# Nanobody design against TcmI

A methionine on a helix of TcmI, a tetracenomycin polyketide synthesis protein from Streptomyces, lay where the starting nanobody's framework and CDR3 met on the target. All structures and binding effects described here were computed from modelled complexes, and none was measured.

Target sequence: MMNMRSMVTVSKMDHNSIPEVSKLFTEFDSTEIPNLIGLCRRQLFVHDDVQIHLYDFAEQADQSALAKVKGDPRMARLSMDLKPFVAPYDPETWNSPADSAAFCFYDWQDEPIENAGRTDTTVTVTRMDQASIPAVTSIFRESDSTESPRSMGTRRRQLFAYRDLCIHIQDHDGSDGADIAQKAASDIWFGKVVRDLPELADQKPTTDGHASRFYGWVAP

Starting nanobody: QVQLQESGGGLVQAGGSLRLSCTTSGRLPSNIVLSWFRQAPGEEREFVGAISRSSDLTDYADSVKGRFTISRDNAKNTFYLQMNSLKTEDTAVYYCAAVRVGIPFPGFGLTYWGQGTQVTVSS

This is the structural model for those sequences.
Amino acid sequence: MMNMRSMVTVSKMDHNSIPEVSKLFTEFDSTEIPNLIGLCRRQLFVHDDVQIHLYDFAEQADQSALAKVKGDPRMARLSMDLKPFVAPYDPETWNSPADSAAFCFYDWQDEPIENAGRTDTTVTVTRMDQASIPAVTSIFRESDSTESPRSMGTRRRQLFAYRDLCIHIQDHDGSDGADIAQKAASDIWFGKVVRDLPELADQKPTTDGHASRFYGWVAP
Amino acid sequence: QVQLQESGGGLVQAGGSLRLSCTTSGRLPSNIVLSWFRQAPGEEREFVGAISRSSDLTDYADSVKGRFTISRDNAKNTFYLQMNSLKTEDTAVYYCAAVRVGIPFPGFGLTYWGQGTQVTVSS
């Protein structure tokens, strides 16, 4: 069984840029660089104009391998080729690449994921004041200590905070269409959290915060 | 914070050679890649080539591969673009750049630009 360490970056992207961005990552992911940095899976999602980039690394990525790639000109070329299509989420507070990284504040697994490519991933993007993180964490910790996630087919749940956003990532068993309805029920749990918190009780009833996956790559 | 200054631009006949220099100053972040770009009038800025600050790794645009060579002299804080077999379509303003990408992986990066130097290739 292999545990994965996830990272998330958040950017702005017009959905008309999907073909060009997908092509750039297809070409880059055909190189040896993803293997050298221990990348197991790459997934790109979009909701409205917000791009969510999910990286799944092997739990113990080698620090010496990361050093090998940090000066690789092909990484700089990809970054520059993306510039016409991808922009900072909040330009006024962005000063370096690290400012695109979301903060993981909750990570739960039922059991270690054996193969990264075997799970279906769903991503939901909602608004959240970061002062709510302790309350949101407590609600999910309590719910995930029960049988609820298993009955909904959820294998892993991660919550990331970025500026005014919460990014809710779930890995599911890749079974039948009933799991899709169960995944939608999981998003009701998140909406319930937002509704029950006074600071988030600003009535924004949304039936759709789901981000669409437009690119996926799994290590051979 | 990082400052870059190009030199060596000018007028050259087709088939000729020219060497551009870029001197860097200020504090360089550890994950910097040194790059050359060019921009012809009315066109988007175009990648020419790049070199790792600390290794022999290079990358070049297909349009210049085999004709252009990038090198560096870390003791002088300078890197170079040697341009051979120049063509009229190589006419452009050439920019040096220092590109910092996110670790562990590329996404939206931070770029420091020089002011640019004109290269004109006449027939």

Numbering runs sequentially along each chain and follows no antibody scheme. The methionine, target Met80, touched binder Phe37, Val99, Thr111 and Trp113. Nearby, binder Asp59 formed a salt bridge with target Arg77, while CDR3 reached out to target Phe57 and Trp94. Each design was compared with its parent, the best design up to that point.

## 1. Thr58Trp

Binder Thr58, in CDR2, only grazed target Pro73. With tryptophan there, the nanobody was far less likely to bind, by the model. No reliable pose emerged, so contacts could not explain the loss, though the large ring may have disturbed CDR2.

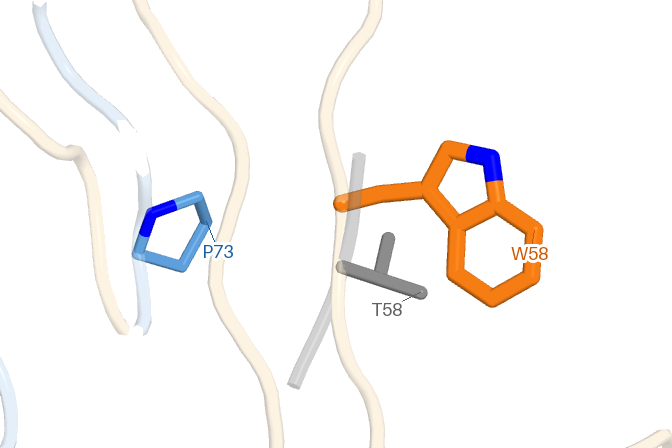
Thr58Trp beside target Pro73, with the old side chain in gray, the new one in orange and the target's residues in blue. The close-ups each come from a single predicted structure, whose polar contacts are dashed; the description keeps to bonds found in a majority of the models.

## 2. Pro104Phe/Gly109Pro

In CDR3, Pro104 rested on target Phe57, and the backbone of Gly109 hydrogen-bonded to target Ser79. The pair of mutations came out ahead in the prediction and was carried forward.

Binder Phe104 contacted target Met7 and Phe57 and made a backbone hydrogen bond to target Tyr55. Binder Pro109 gave up glycine's hydrogen bond but lay against target Ser79, Met80 and Lys83. Neighbors shifted too: binder Ile103 gained target Ile37, while binder Pro106 lost target Phe28 and Met75. Added nonpolar burial probably helped, although neither mutation was tested alone.

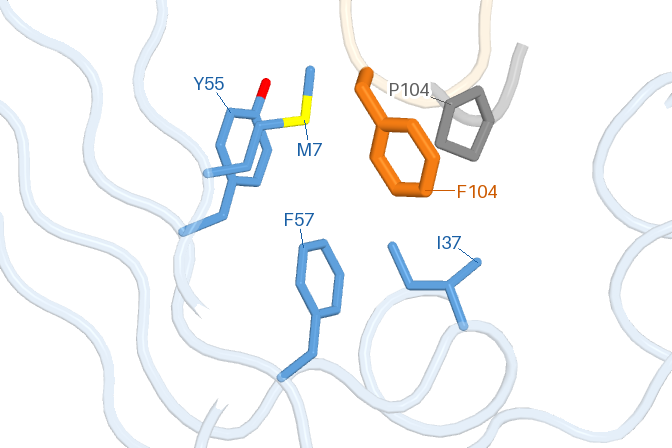
Pro104Phe among target Met7, Ile37, Tyr55 and Phe57, with the old binder overlaid on the new pose.

## 3. Phe104Leu/Phe105Leu

Binder Phe104 sat against target Met7 and Phe57, and its neighbor Phe105 against target Met7, Thr9, Pro97, Ala98 and Ala101. The predicted effect of two leucines was strongly negative. Binder Leu104 kept its predecessor's partners, but Leu105 retained only target Pro97. Leucine is hydrophobic too, yet it seemingly could not cover the surface that a flat ring had spanned.

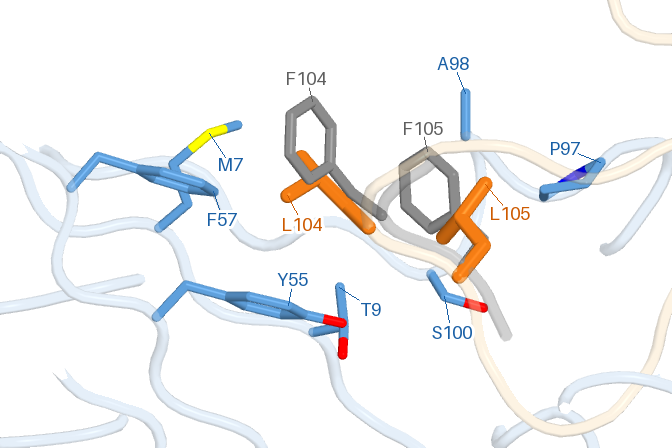
Phe104Leu/Phe105Leu with target Met7, Thr9, Tyr55, Phe57 and Pro97.

## 4. Thr111Val

Thr111, late in CDR3, made only marginal contact with target Met80 in the parent. The valine design was predicted to bind more tightly and became the parent. Binder Val111 packed against the methionine, although binder Phe108 lost a backbone hydrogen bond to target Ser79. Exchanging a hydroxyl for a methyl preserves the branched shape and probably suited the nonpolar partner better.

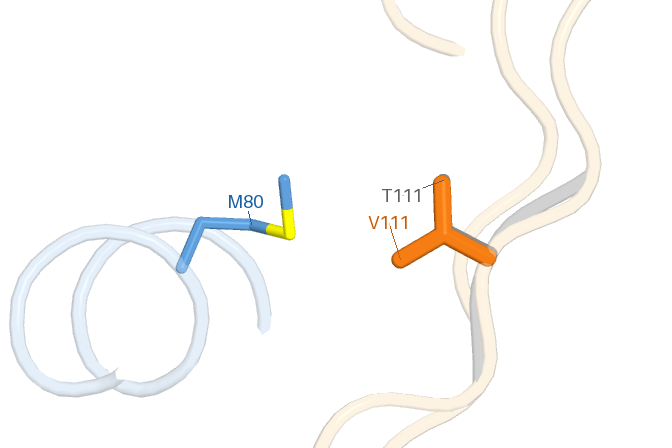
Thr111Val next to target Met80.

## 5. Phe105Val/Pro106Lys

Binder Phe105 touched target Met7, Thr9, Pro97 and Ala98, and binder Pro106 lay among target Phe25, Leu78 and Leu82. This design fell far behind in the prediction. The model could not place it with confidence. Shrinking the ring and bringing a charge into hydrophobic surroundings were both plausible causes.

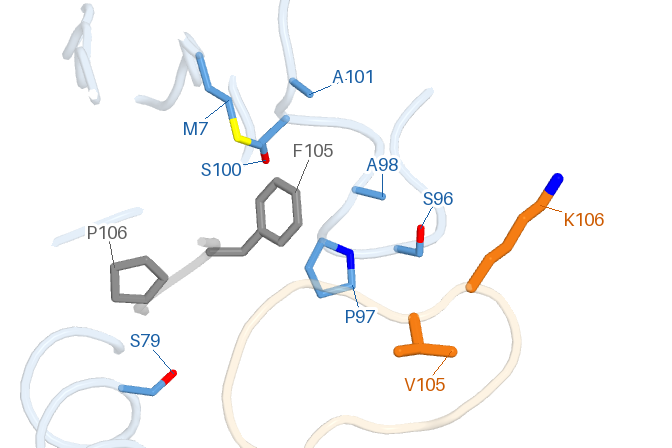
Phe105Val/Pro106Lys overlaid on the parent's pose, near target Met7, Ser79, Pro97 and Ala98.

## 6. Phe105Arg

Here binder Phe105 alone was changed, at its site against target Met7, Thr9, Pro97 and Ala98. Arginine was predicted to make binding much weaker, and no dependable pose was found. This largely nonpolar patch presumably offered nothing to compensate for burying a charge.

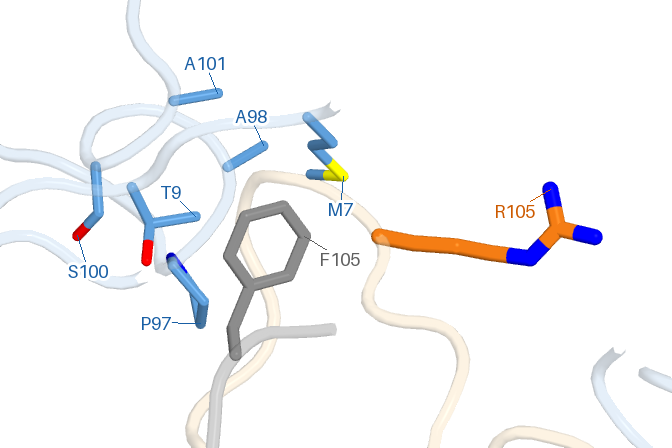
Phe105Arg overlaid on the parent's pose, with target Met7, Thr9, Pro97 and Ala98.

## 7. Ile51Pro/Val101Trp

Ile51 in CDR2 brushed target Pro73, while Val101 in CDR3 lay on target Met75, Ala76 and Ser79. The model judged the double mutant much less likely to bind and left its placement uncertain. Proline may have disrupted the strand leading into CDR2, or tryptophan may have been too large to fit against the target helix.

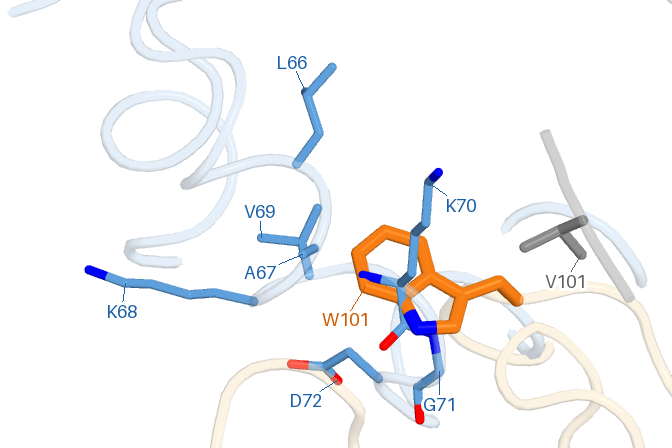
Val101Trp overlaid on the parent's pose, beside target Leu66 through Asp72.

## 8. Ile51Leu/Thr58Phe

Binder Ile51 and Thr58 both sat at the fringe of the interface, scarcely reaching target Pro73. Replacing them had a large negative predicted effect. The new side chains were just as peripheral, and elsewhere binder Phe104 lost its packing on target Tyr55 while binder Leu110 gained target Pro97. These contacts explained little, though both designs with an aromatic residue at binder position 58 fared poorly.

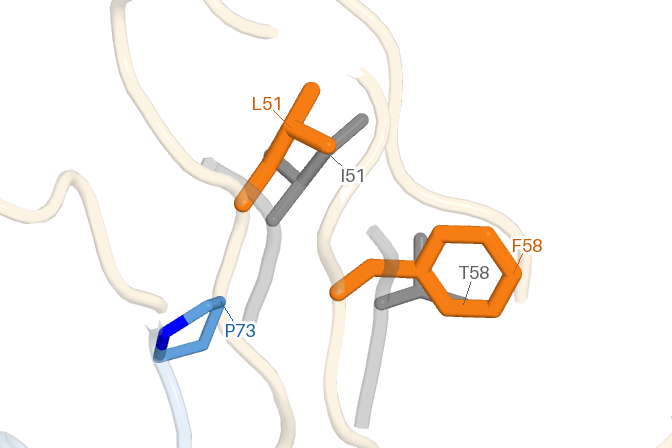
Ile51Leu/Thr58Phe near target Pro73.

## 9. Ile103His/Pro109Asn

In CDR3, Ile103 nestled among target Ile37, Leu66, Val69 and Lys70, and Pro109 met target Ser79, Met80 and Lys83. The design was predicted to bind far more weakly, with no trustworthy pose. Both mutations put polar groups where hydrocarbon had packed, and either could have been responsible.

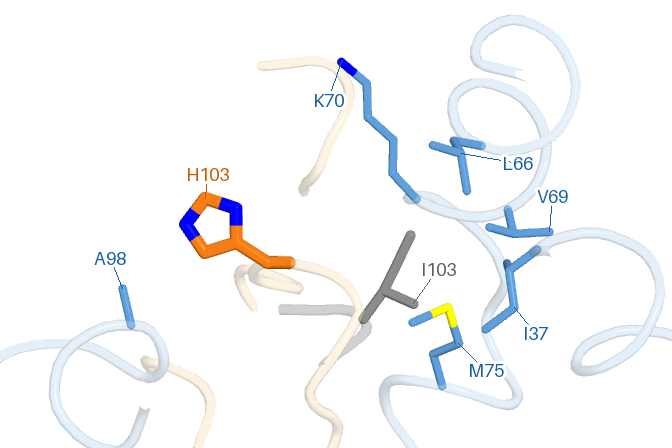
Ile103His with target Ile37, Leu66, Val69 and Lys70.

## 10. Val33His

Val33, in CDR1, fitted against target Gly71, Pro73 and Ala76. Histidine put the design far behind its parent in the prediction. It nevertheless kept those contacts and added hydrogen bonds to the backbone of target Lys70 and Asp72. The contacts did not account for the loss; perhaps burying a larger, polar ring cost more than the bonds returned.

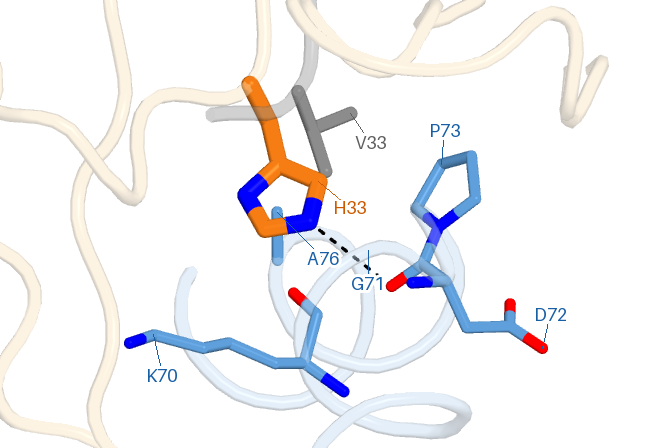
Val33His with target Lys70, Gly71, Asp72, Pro73 and Ala76.

## 11. Asn31Tyr/Phe104Ile

Asn31 in CDR1 leaned on target Lys70, and Phe104 in CDR3 engaged target Met7, Tyr55 and Phe57. By the model, binding became much less likely. Binder Tyr31 hardly reached the target, and Ile104 kept only target Phe57, losing the backbone hydrogen bond to target Tyr55. Poorer packing at both positions was a likely cause.

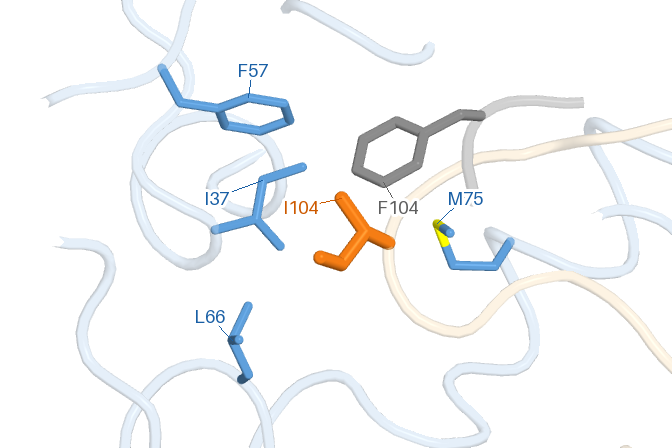
Phe104Ile near target Ile37, Phe57, Leu66 and Met75, with the old binder overlaid on the new pose.

## 12. Asn31Glu/Val33Arg

Charges replaced binder Asn31, which touched target Lys70, and binder Val33, which touched target Gly71, Pro73 and Ala76. The predicted effect was sharply negative, and the model settled on no clear pose. Glutamate could in principle pair with the lysine, but arginine may have been too long and polar for valine's place.

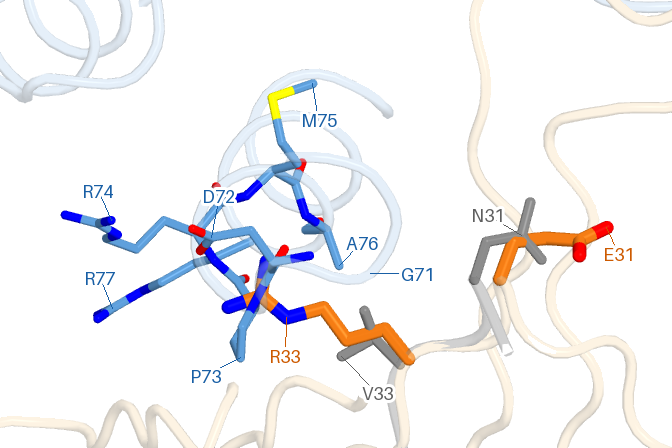
Asn31Glu/Val33Arg overlaid on the parent's pose, along target Gly71 through Arg77.

## 13. Val99Ile/Gly102Asp

Within CDR3, Val99 contacted target Ala76 and Met80, and Gly102 skimmed target Met75. Tighter binding was predicted, and both mutations passed into the parent.

Binder Ile99 kept the same partners, and Asp102 remained peripheral. Binder Phe105 gained target Ser100, while binder Val101 lost target Met75. Isoleucine may have filled the space more fully, or aspartate may have restrained the loop, but the contacts did not show which mattered.

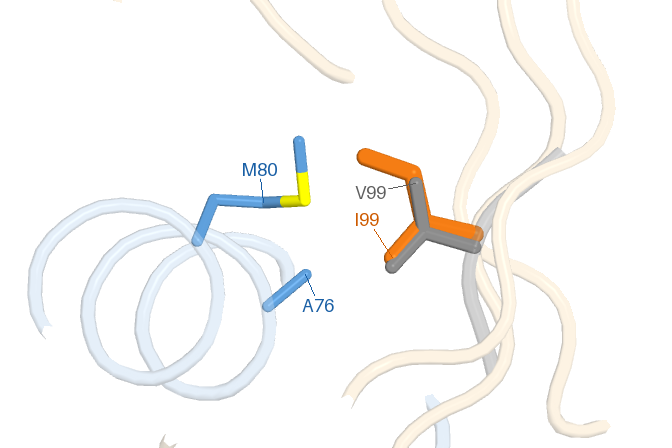
Val99Ile against target Ala76 and Met80.

## 14. Val33Tyr/Phe105Trp

Binder Val33 lay on target Gly71, Pro73 and Ala76, and binder Phe105 on target Met7, Thr9, Pro97, Ala98, Ser100 and Ala101. Enlarging both left the design far behind in the prediction. Binder Tyr33 hydrogen-bonded to the backbone of target Val69 and Lys70, but binder Ser52 and Leu57 lost target Pro73. Binder Trp105 gained target Tyr55 while losing target Pro97, Ala98 and Ser100. The extra bulk probably displaced existing packing.

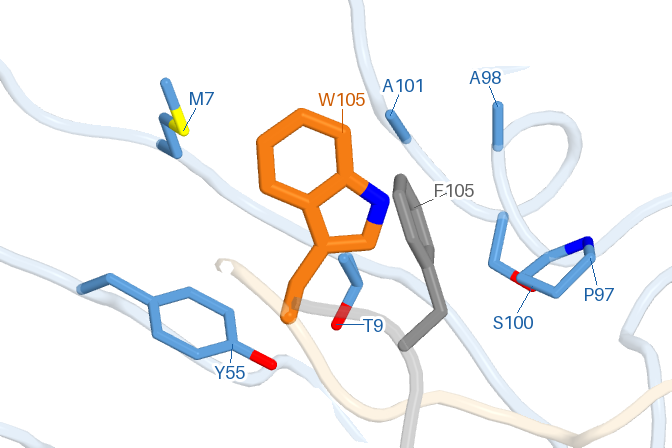
Phe105Trp among target Met7, Thr9, Tyr55, Pro97 and Ala101.

## 15. Ser52Tyr/Phe108Ile

Ser52 in CDR2 hydrogen-bonded to the backbone of target Gly71 and touched target Pro73. Phe108 in CDR3 covered target Val86, Ala87, Pro88, Trp94 and Pro97. Predicted binding was much weaker after the mutations. Binder Tyr52 rested on target Lys70 and Gly71 without the hydrogen bond, and binder Ile108 no longer reached target Pro97. Either loss could have contributed.

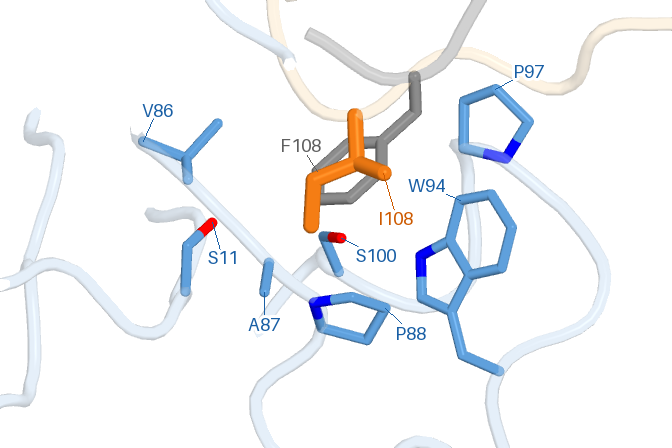
Phe108Ile with target Val86, Ala87, Pro88, Trp94 and Pro97.

## 16. Phe104Pro/Pro109Ser

Binder Phe104, against target Met7, Tyr55 and Phe57, reverted to proline, and binder Pro109, against target Ser79, Met80 and Lys83, became serine. The result was far less likely to bind, by the model. Binder Pro104 lost both packing and hydrogen bonding with target Tyr55. Binder Ser109 hydrogen-bonded to target Ser79, which apparently did not repay the packing given up.

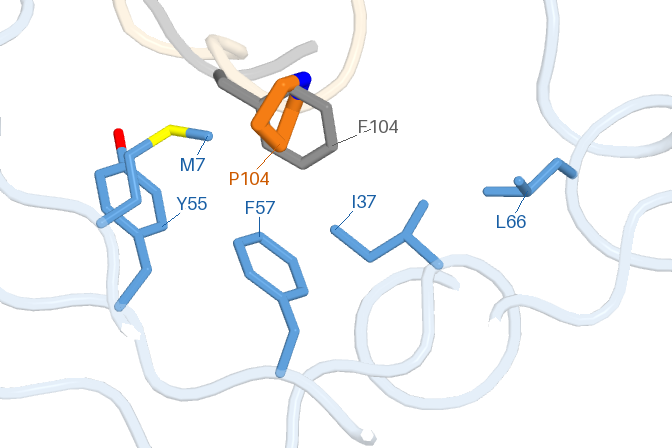
Phe104Pro with target Met7, Ile37, Tyr55, Phe57 and Leu66.

## 17. Ile99Val/Phe104Pro

Binder Ile99, on target Ala76 and Met80, and binder Phe104, on target Met7, Tyr55 and Phe57, both returned to their starting identities. The predicted effect was heavily negative. Binder Val99 kept the same partners, while Pro104 held the backbone hydrogen bond to target Tyr55 but no longer packed against it. Together with designs 3, 11 and 16, this suggested that the ring at position 104 mattered, although no design isolated it.

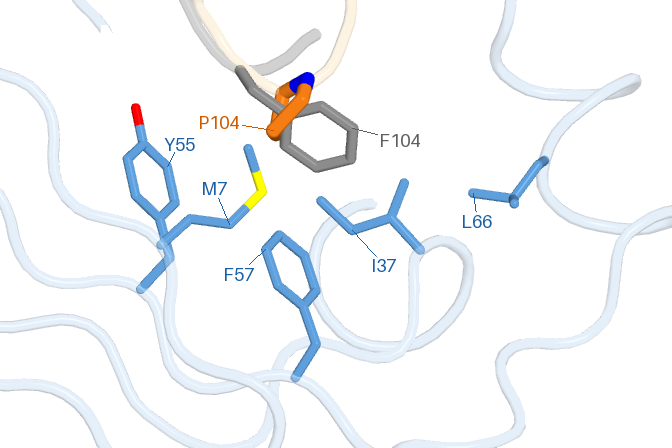
Phe104Pro beside target Met7, Tyr55 and Phe57.

## The final design and what the target wants

Design 13 was the best overall. It carried Val99Ile/Gly102Asp/Pro104Phe/Gly109Pro/Thr111Val and came out far ahead of the start in the prediction, with a confidently modelled interface.

Final sequence: QVQLQESGGGLVQAGGSLRLSCTTSGRLPSNIVLSWFRQAPGEEREFVGAISRSSDLTDYADSVKGRFTISRDNAKNTFYLQMNSLKTEDTAVYYCAAIRVDIFFPGFPLVYWGQGTQVTVSS

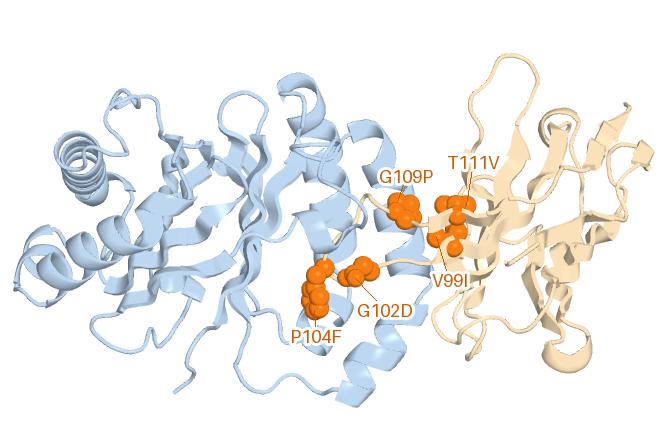
The whole final complex, with the target in pale blue, the binder in pale orange and side chains that differ from the start as orange spheres.

The predictions favored a largely hydrophobic CDR3, with Phe104 on target Met7, Tyr55 and Phe57, Phe105 between target Met7 and Pro97, and Phe108 against target Trp94. Binder Ile103 and Pro106 covered adjoining nonpolar patches. Around target Met80, the preferred set was binder Ile99, Pro109 and Val111, with only Val111 supported by a single mutation. Framework Phe37 and Trp113 on that methionine, and the salt bridge from binder Asp59 to target Arg77, persisted but were never tested.

Beside target Gly71 and Pro73, the predictions favored keeping the binder's small Val33, Ser52 and Thr58. They argued against bulky residues there, against a charge at binder position 105, and against replacing the CDR3 phenylalanines, although much of that evidence came from paired mutations. Designs that gained hydrogen bonds at binder positions 33 and 109 still fell far behind, so close nonpolar fit appeared to be the better guide for this site.